# Antibody variants against a Micromonospora flavin reductase

The target was flavin reductase from Micromonospora: MPATRWRTRGGPPVAHTATGPSWRCDACGQDWPCPALRAIPTDAARRATLIPEFSRITRRAIRDLRGRPGGPDPVAVVRRFLWFLPLTDEEARAIALRLR

The starting antibody Fv, with each chain numbered sequentially, was: VH: EVQLVQSGAEVKKPGASVKVSCKASGYTFTGDYTHWVRQAPGQGLEWIGGISLIIDFTKYRRKFQGRVTMTADTSTSTVYMELSSLRSEDTAVYYCTRVMVHLITRAIDYWGQGTLVTVSS VL: DVQVTQSPSSLSASVGDRVTITCRSSQSLINEKGANVLSWYLHKPGKAPQLLIYGASTRASGVPDRFSGSGSGTDFTLTISSLQPEDFATYYCLQDRSIPGTFGQGTKVEIK

The predicted pose of the binder on its target:
Amino acid sequence: MPATRWRTRGGPPVAHTATGPSWRCDACGQDWPCPALRAIPTDAARRATLIPEFSRITRRAIRDLRGRPGGPDPVAVVRRFLWFLPLTDEEARAIALRLR
Amino acid sequence: EVQLVQSGAEVKKPGASVKVSCKASGYTFTGDYTHWVRQAPGQGLEWIGGISLIIDFTKYRRKFQGRVTMTADTSTSTVYMELSSLRSEDTAVYYCTRVMVHLITRAIDYWGQGTLVTVSS
Amino acid sequence: DVQVTQSPSSLSASVGDRVTITCRSSQSLINEKGANVLSWYLHKPGKAPQLLIYGASTRASGVPDRFSGSGSGTDFTLTISSLQPEDFATYYCLQDRSIPGTFGQGTKVEIK
Repeated sequence: MPATRWRTRGGPPVAHTATGPSWRCDACGQDWPCPALRAIPTDAARRATLIPEFSRITRRAIRDLRGRPGGPDPVAVVRRFLWFLPLTDEEARAIALRLR
Repeated sequence: EVQLVQSGAEVKKPGASVKVSCKASGYTFTGDYTHWVRQAPGQGLEWIGGISLIIDFTKYRRKFQGRVTMTADTSTSTVYMELSSLRSEDTAVYYCTRVMVHLITRAIDYWGQGTLVTVSS
Repeated sequence: DVQVTQSPSSLSASVGDRVTITCRSSQSLINEKGANVLSWYLHKPGKAPQLLIYGASTRASGVPDRFSGSGSGTDFTLTISSLQPEDFATYYCLQDRSIPGTFGQGTKVEIK
């Protein structure tokens, strides 16, 4: 599956991308979305453009990461992959149910 | 300039319904979070519920469940709240609000002017 | 439901006084991102409420620096360092960490 690419503005041309099924950042080795990616500023218009793409990614990540011993529950995957939304517990649960 | 402009005051009898509109302007309304909040005479602020089309989420405070419906229409930049089976204790000023969603937190950053709904026999 | 208790319910003060208002939550308001989901509002009769502070301690745009917020987790304080004539109002805190969002009962600040 193709990795999702996001770049920091004005920094070195290092792409913080990841490939399932592990979802680790190719550049820094941390769980993706990594701190560098999560630092990118997000306003309301950008959130609206990110949601469709990251919803698709989250569905894939739930599939890839659930069912492993010690793997995160779907709610935790939603919170990780939709990092740009400060979701309440009920919102994250509702999204997790819808995306599984 | 961000504005939330609500429909005018309403007088209703017990058992009726009211639908309050809230038109957003001065920013691109994407259907992101709206909270509805009311204040009855002599009382504090009370959260009624919230809606976001962006994350496909709608939730109401338990006491209003079954009597309230919130909808949003991005083509007209308008959100709606309908409250049915009105009682005298529903007399209040009803506010629509915009929720500012920050990367790590959120808050109500803009309020409509309020809509007085009076329920009396 | 998260309970939010505000204190005092009312106070009388003079222009120039330092005013403190507290907000206590029955549960921590720190979300998984490490942020407090607690905000403060000012409400004058005949006007819509106005955001003062979000994230417990961040002033909203255009809010004078005499307003400050502090605290974390369950205990929060709004401070007005030198009360001005326009600051006589009712103040509310809001938790939006958990559904339902809950307001404190309000603190009315009256002129002495």

All structures and binding outcomes described here were computed rather than measured.

## Mutant 1

With heavy Y33K + light R97L, predicted binding was weaker than in the starting design, which remained the reference. Heavy Y33 had packed against target E91 and hydrogen-bonded to it, while light R97 had grazed target T88 and D89. The mutant could not be placed reliably, so the cause remained uncertain.

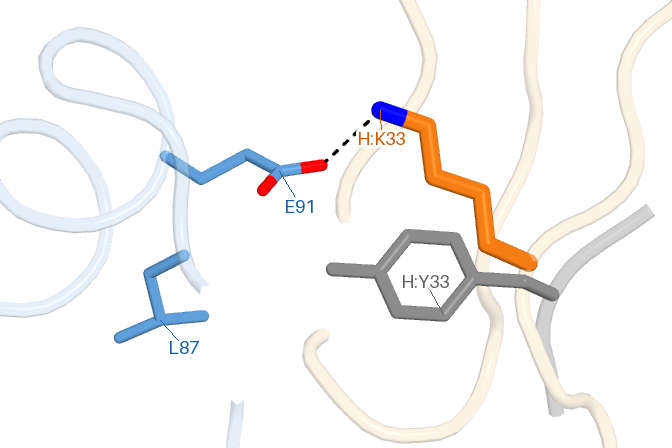
Heavy Y33K is shown near target L87 and E91, with the old side chain gray, the new one orange and target residues blue. Here and below, any dashes link polar atoms that lie close in one sampled model; the text follows the consensus of the predictions, so the two can differ.

## Mutant 2

Predicted binding went down with heavy K59D + L103V. Heavy K59 had formed a salt bridge with target E90, and heavy L103 had rested against target F84. No dependable complex emerged, but placing aspartate opposite glutamate plausibly turned attraction into repulsion.

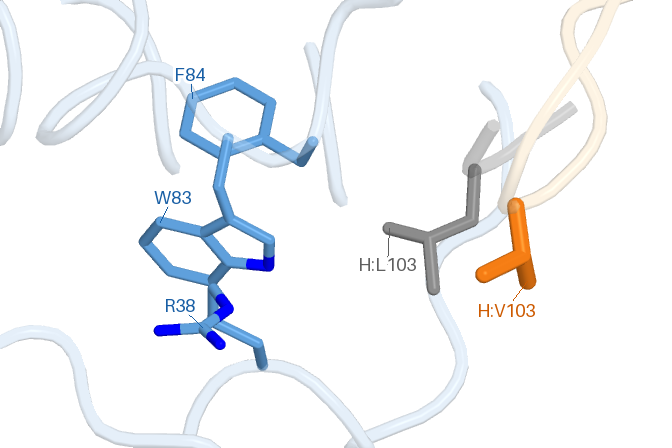
Heavy L103V is overlaid on the earlier pose, near target R38, W83 and F84.

## Mutant 3

Light E32D + K33V fell far short of the reference in predicted binding. Light E32 had packed and formed a salt bridge with target R79, and light K33 had hydrogen-bonded to the backbone of target W83. The new geometry was uncertain, although valine's side chain cannot donate such a bond, which may have contributed.

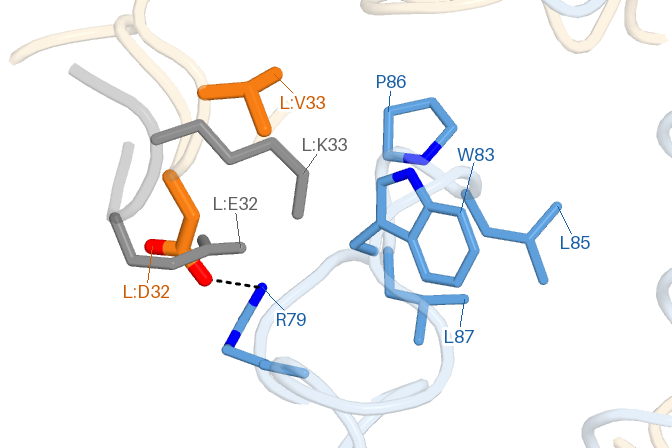
Light E32D + K33V are shown with target R79, W83 and L85 to L87.

## Mutant 4

Heavy I55M + T105M weakened the modelled interaction. Heavy I55 had packed against target E91 and I95 and made a backbone hydrogen bond to target R98, whereas heavy T105 had only brushed target P86. Methionine may have fitted less well than branched isoleucine, but without a trustworthy structure neither replacement could be singled out.

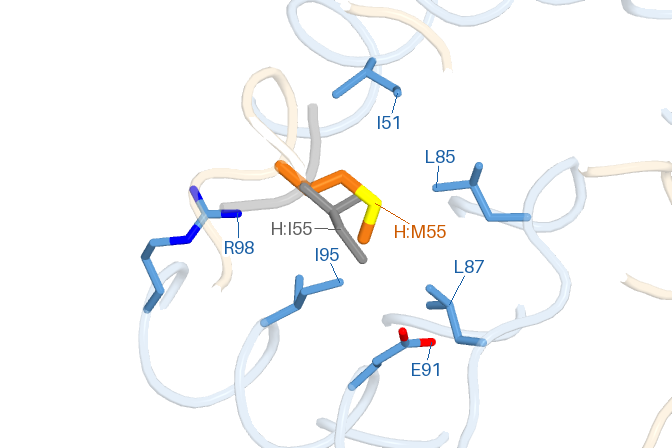
Heavy I55M is shown among target I51, E91, I95 and R98.

## Mutant 5

For heavy I54V + H102L, predicted affinity was similar to that of the reference, which was retained. The smaller heavy V54 still reached target I51, and heavy L102, like the histidine before it, stayed at the margin near target P86. Light I99 lost its packing against target E90 without evident cost.

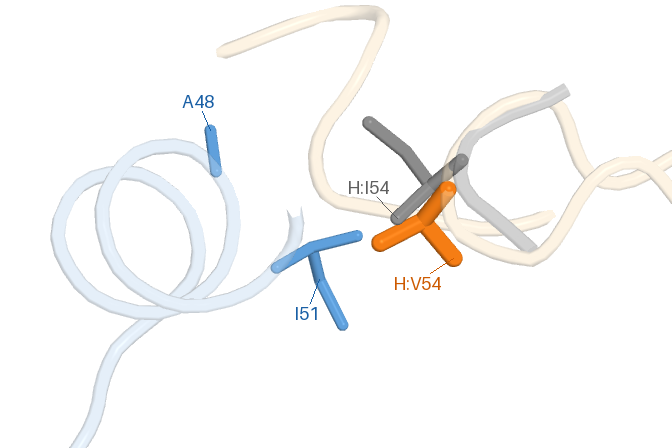
Heavy I54V is shown beside target A48 and I51.

## Mutant 6

In the heavy I54L + V101L mutant, predicted binding was stronger, and this became the reference. Heavy L54 kept the contact with target I51. In CDR-H3, heavy L101 still packed against target P86, although this model lacked valine's contacts with target R47. Heavy R106 gained a hydrogen bond to the backbone of target P86, suggesting that the two leucines together let the loop settle more favorably.

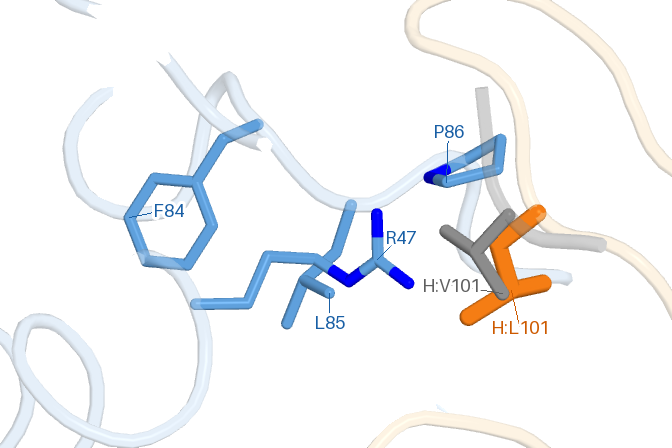
Heavy V101L is shown with target R47, F84, L85 and P86.

## Mutant 7

Predicted binding dropped sharply with heavy I55E + light E32W, and no reliable pose was found. Heavy I55 had lain against target E91 and I95, where a glutamate would probably meet both repulsion and nonpolar surroundings. Tryptophan at light 32 could not keep the salt bridge to target R79 and may also have been too bulky.

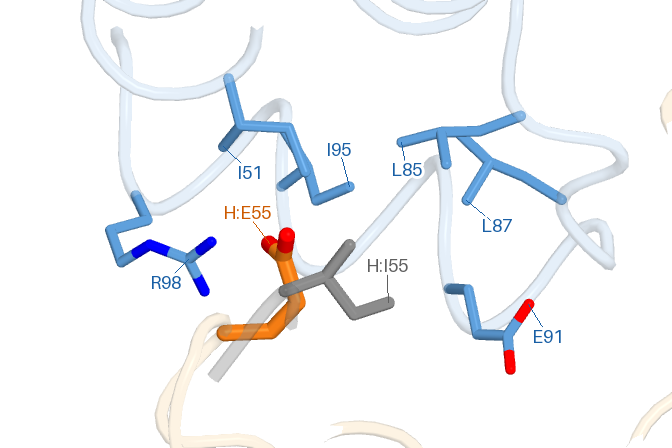
Heavy I55E is overlaid on the earlier pose, near target I51, E91, I95 and R98.

## Mutant 8

Heavy H102Y + L103V outperformed the reference in predicted binding and was carried forward. Heavy Y102 remained peripheral, near target R47 and P86. Heavy V103 exchanged leucine's packing against target F84 for glancing contacts with target T42, R47 and W83 to P86. These faint contacts did not explain the gain.

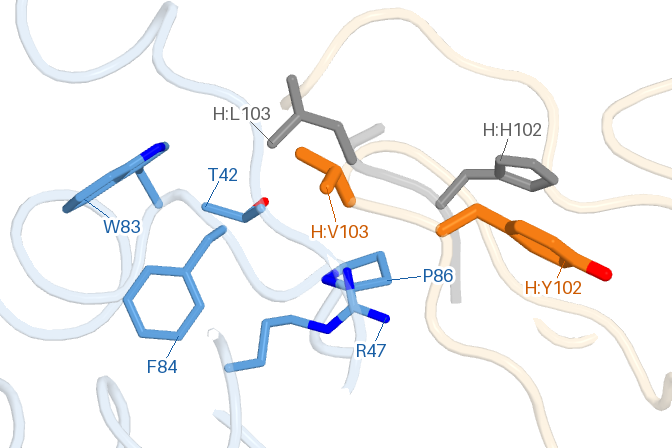
Heavy H102Y + L103V are shown with target T42, R47, W83, F84 and P86.

## Mutant 9

Light E32Y + I99Y strengthened the modelled interaction and became the reference. Light Y32 gave up the salt bridge to target R79 but still packed there, adding packing against target L87 and hydrogen bonds to the backbone of target L85 and L87. Light Y99 kept contact with target T88 and E91, left E90 and hydrogen-bonded to E91. Tyrosine's pairing of a ring with a hydroxyl appeared to suit these partly polar sites.

Elsewhere, heavy T28 gained packing against target A44 and A45, and heavy G31 a backbone hydrogen bond to target R47, while heavy D56 lost its hold on target R98.

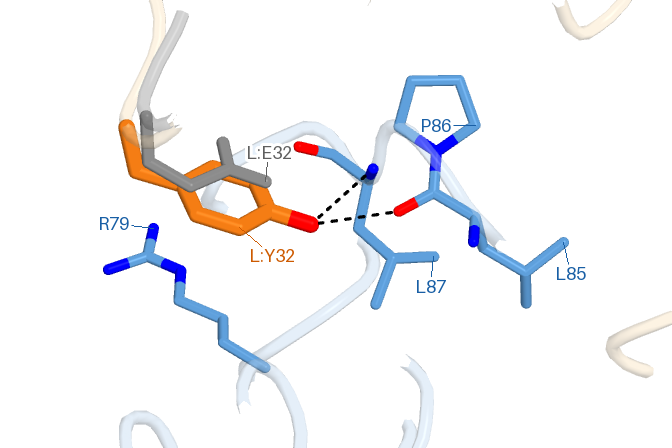
Light E32Y is shown with target R79, L85, P86 and L87.

## Mutant 10

For heavy D32E + light Y99F, predicted affinity was lower. Heavy E32 preserved the salt bridge to target R47 and added packing against target A44, but heavy G31 lost its hydrogen bond. Light F99 packed against target E90 instead of T88 and E91. Lacking a hydroxyl, it lost the hydrogen bond to E91, a plausible but unisolated cause.

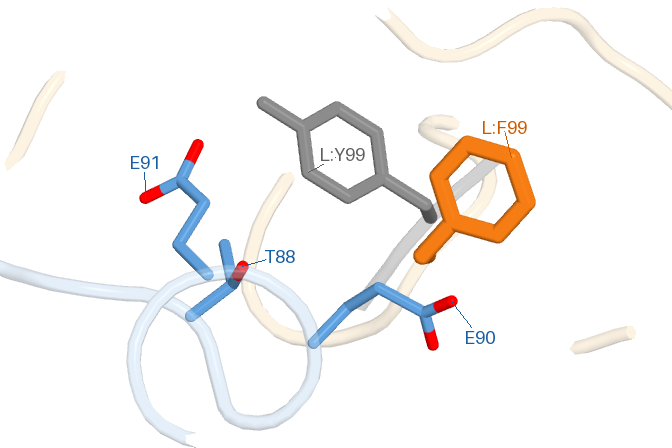
Light Y99F is shown with target T88, E90 and E91.

## Mutant 11

With heavy Y33I + light Y32E, predicted binding was far weaker than in the reference. Heavy I33 scarcely reached target E91, where tyrosine had packed and hydrogen-bonded. Light E32 regained the salt bridge to target R79 but lost the backbone bonds to target L85 and L87. Packing also thinned at heavy T28, L54 and R106, suggesting that removing both rings loosened the wider interface.

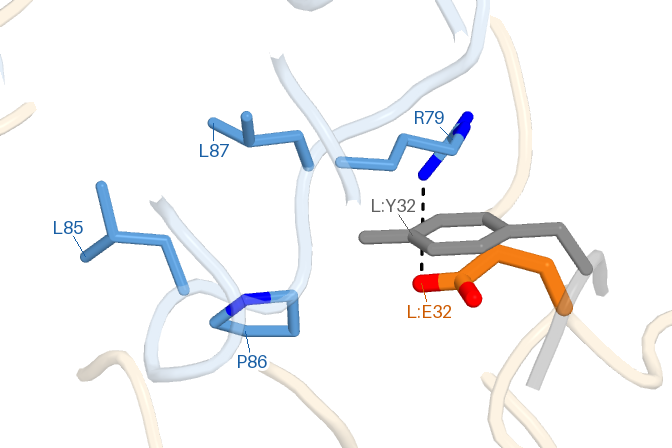
Light Y32E is shown with target R79, L85, P86 and L87.

## Mutant 12

Predicted binding held about level with heavy Y102S + light Y99N, and the reference stood. Heavy S102 remained marginal, near target F84 and P86. Light N99 lost the contacts with target E91 but packed against target T88 and hydrogen-bonded to it. A polar group may therefore have mattered more here than a ring.

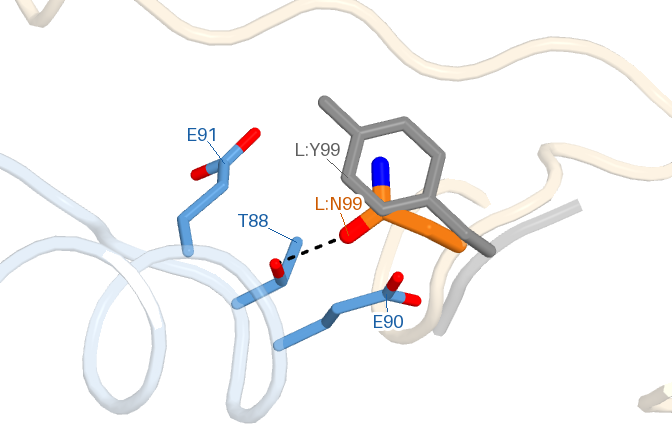
Light Y99N is shown with target T88, E90 and E91.

## Mutant 13

Heavy D32Y + light D96Q roughly matched the reference in predicted binding and was not kept. Heavy Y32 traded the salt bridge to target R47 for packing against target A44, while light 96 only skimmed target T88 in either form. Heavy T28, G31 and L54 each lost a contact with target A44 or R47, so this patch seemed to tolerate different arrangements.

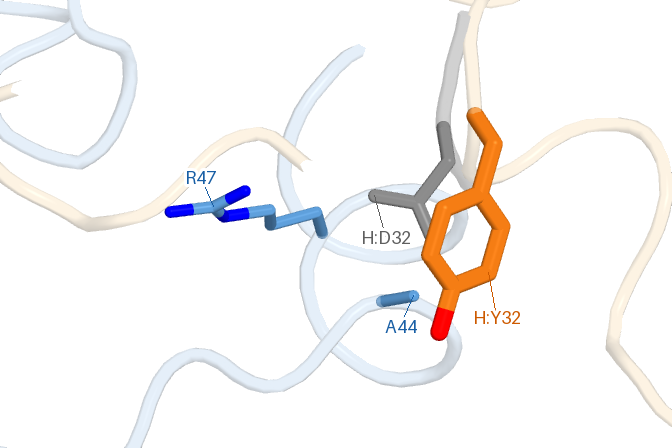
Heavy D32Y is shown beside target A44 and R47.

## Mutant 14

Heavy T30H + G31K weakened the predicted interaction. Heavy T30 had grazed target A48 and heavy G31 had made a backbone bond to target R47, but neither new residue held a lasting contact. Packing was lost between heavy T28 and target A44 and A45, and between heavy L54 and target R47, although light K33 gained packing against target P86. The larger side chains may have displaced CDR-H1 from the target helix.

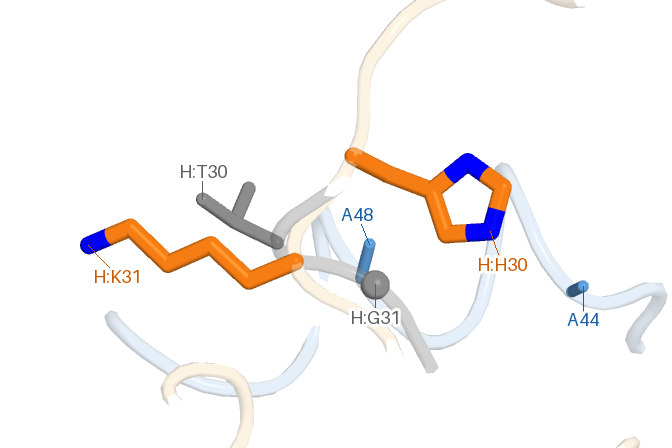
Heavy T30H + G31K are shown near target A44 and A48, with the old binder overlaid on the new pose.

## Mutant 15

For heavy L54G + light K33R, predicted affinity was similar, leaving the reference unchanged. Glycine surrendered leucine's packing against target R47 and I51, and heavy Y33 lost its contacts with target E91. Light R33 bonded to the backbone of target R79 and W83, rather than W83 and L85, and packed against W83. This may have compensated, along with new packing of heavy Y27 against target A44 and heavy I55 against target I51.

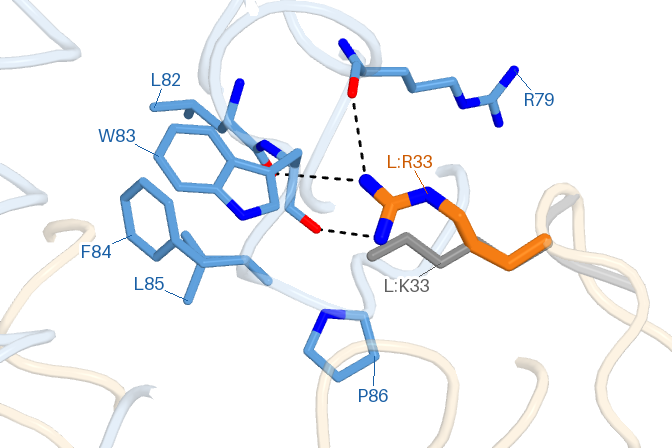
Light K33R is shown with target R79 and L82 to P86.

## Mutant 16

In the heavy Y102V + light D96A mutant, predicted binding was about as strong as in the reference, which was retained. Before and after, heavy 102 only brushed target P86 and light 96 only brushed target T88, which probably explained the tolerance. Heavy R106 lost its packing against target P86.

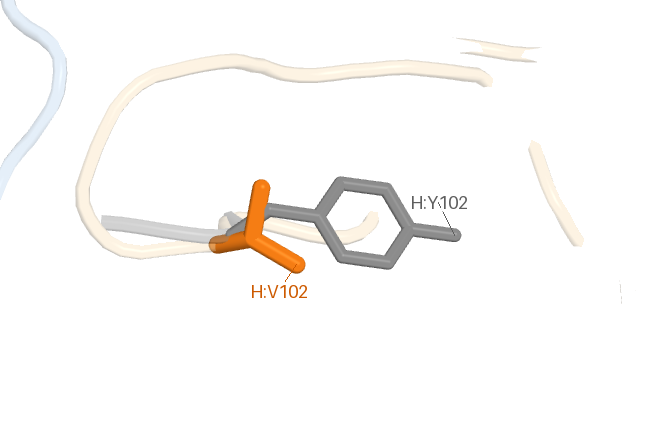
Heavy Y102V is shown with no target residue close enough to draw.

## The best design and what the target favored

Mutant 9 was the best overall, with predicted binding far better than at the start. It carried heavy I54L + V101L + H102Y + L103V and light E32Y + I99Y.

Its sequence was: VH: EVQLVQSGAEVKKPGASVKVSCKASGYTFTGDYTHWVRQAPGQGLEWIGGISLLIDFTKYRRKFQGRVTMTADTSTSTVYMELSSLRSEDTAVYYCTRVMLYVITRAIDYWGQGTLVTVSS VL: DVQVTQSPSSLSASVGDRVTITCRSSQSLINYKGANVLSWYLHKPGKAPQLLIYGASTRASGVPDRFSGSGSGTDFTLTISSLQPEDFATYYCLQDRSYPGTFGQGTKVEIK

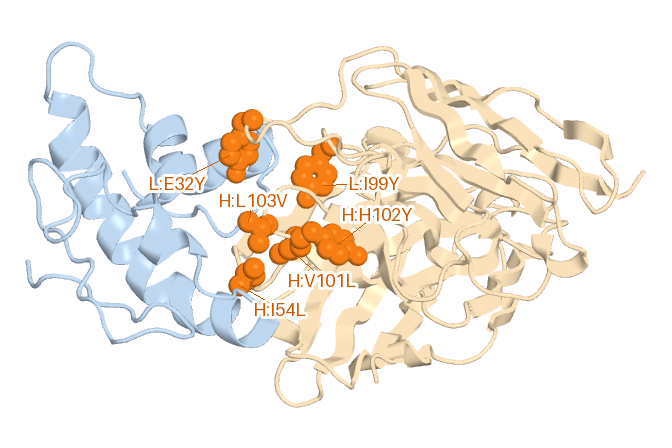
The final complex is shown with the target pale blue, the binder pale orange and side chains that differ from the start as orange spheres.

The predictions favored basic and hydrogen-bonding residues around the target's acidic helix. In the confidently modelled final interface, light R97, heavy K59 and heavy R106 formed salt bridges with target D89, E90 and E91, respectively, and heavy Y33 and light Y99 hydrogen-bonded to E91. Nonpolar heavy I55 and F57 packed along the same helix.

Along the target loop from W83 to L87, they favored side chains able to bond to backbone: tyrosine at light 32 and lysine or arginine at light 33. Heavy L101 packed against target P86 and, in the final model, also engaged target R47, alongside heavy G31, D32 and L54. Heavy 32, 54 and 102 and light 96 tolerated varied side chains.

The predictions disfavored acids at heavy 55 or 59, bulky residues at heavy 30 and 31, loss of the tyrosine at heavy 33, and nonpolar replacements at light 33 or 99. Because the replacements came in pairs, each single-position preference remained an inference.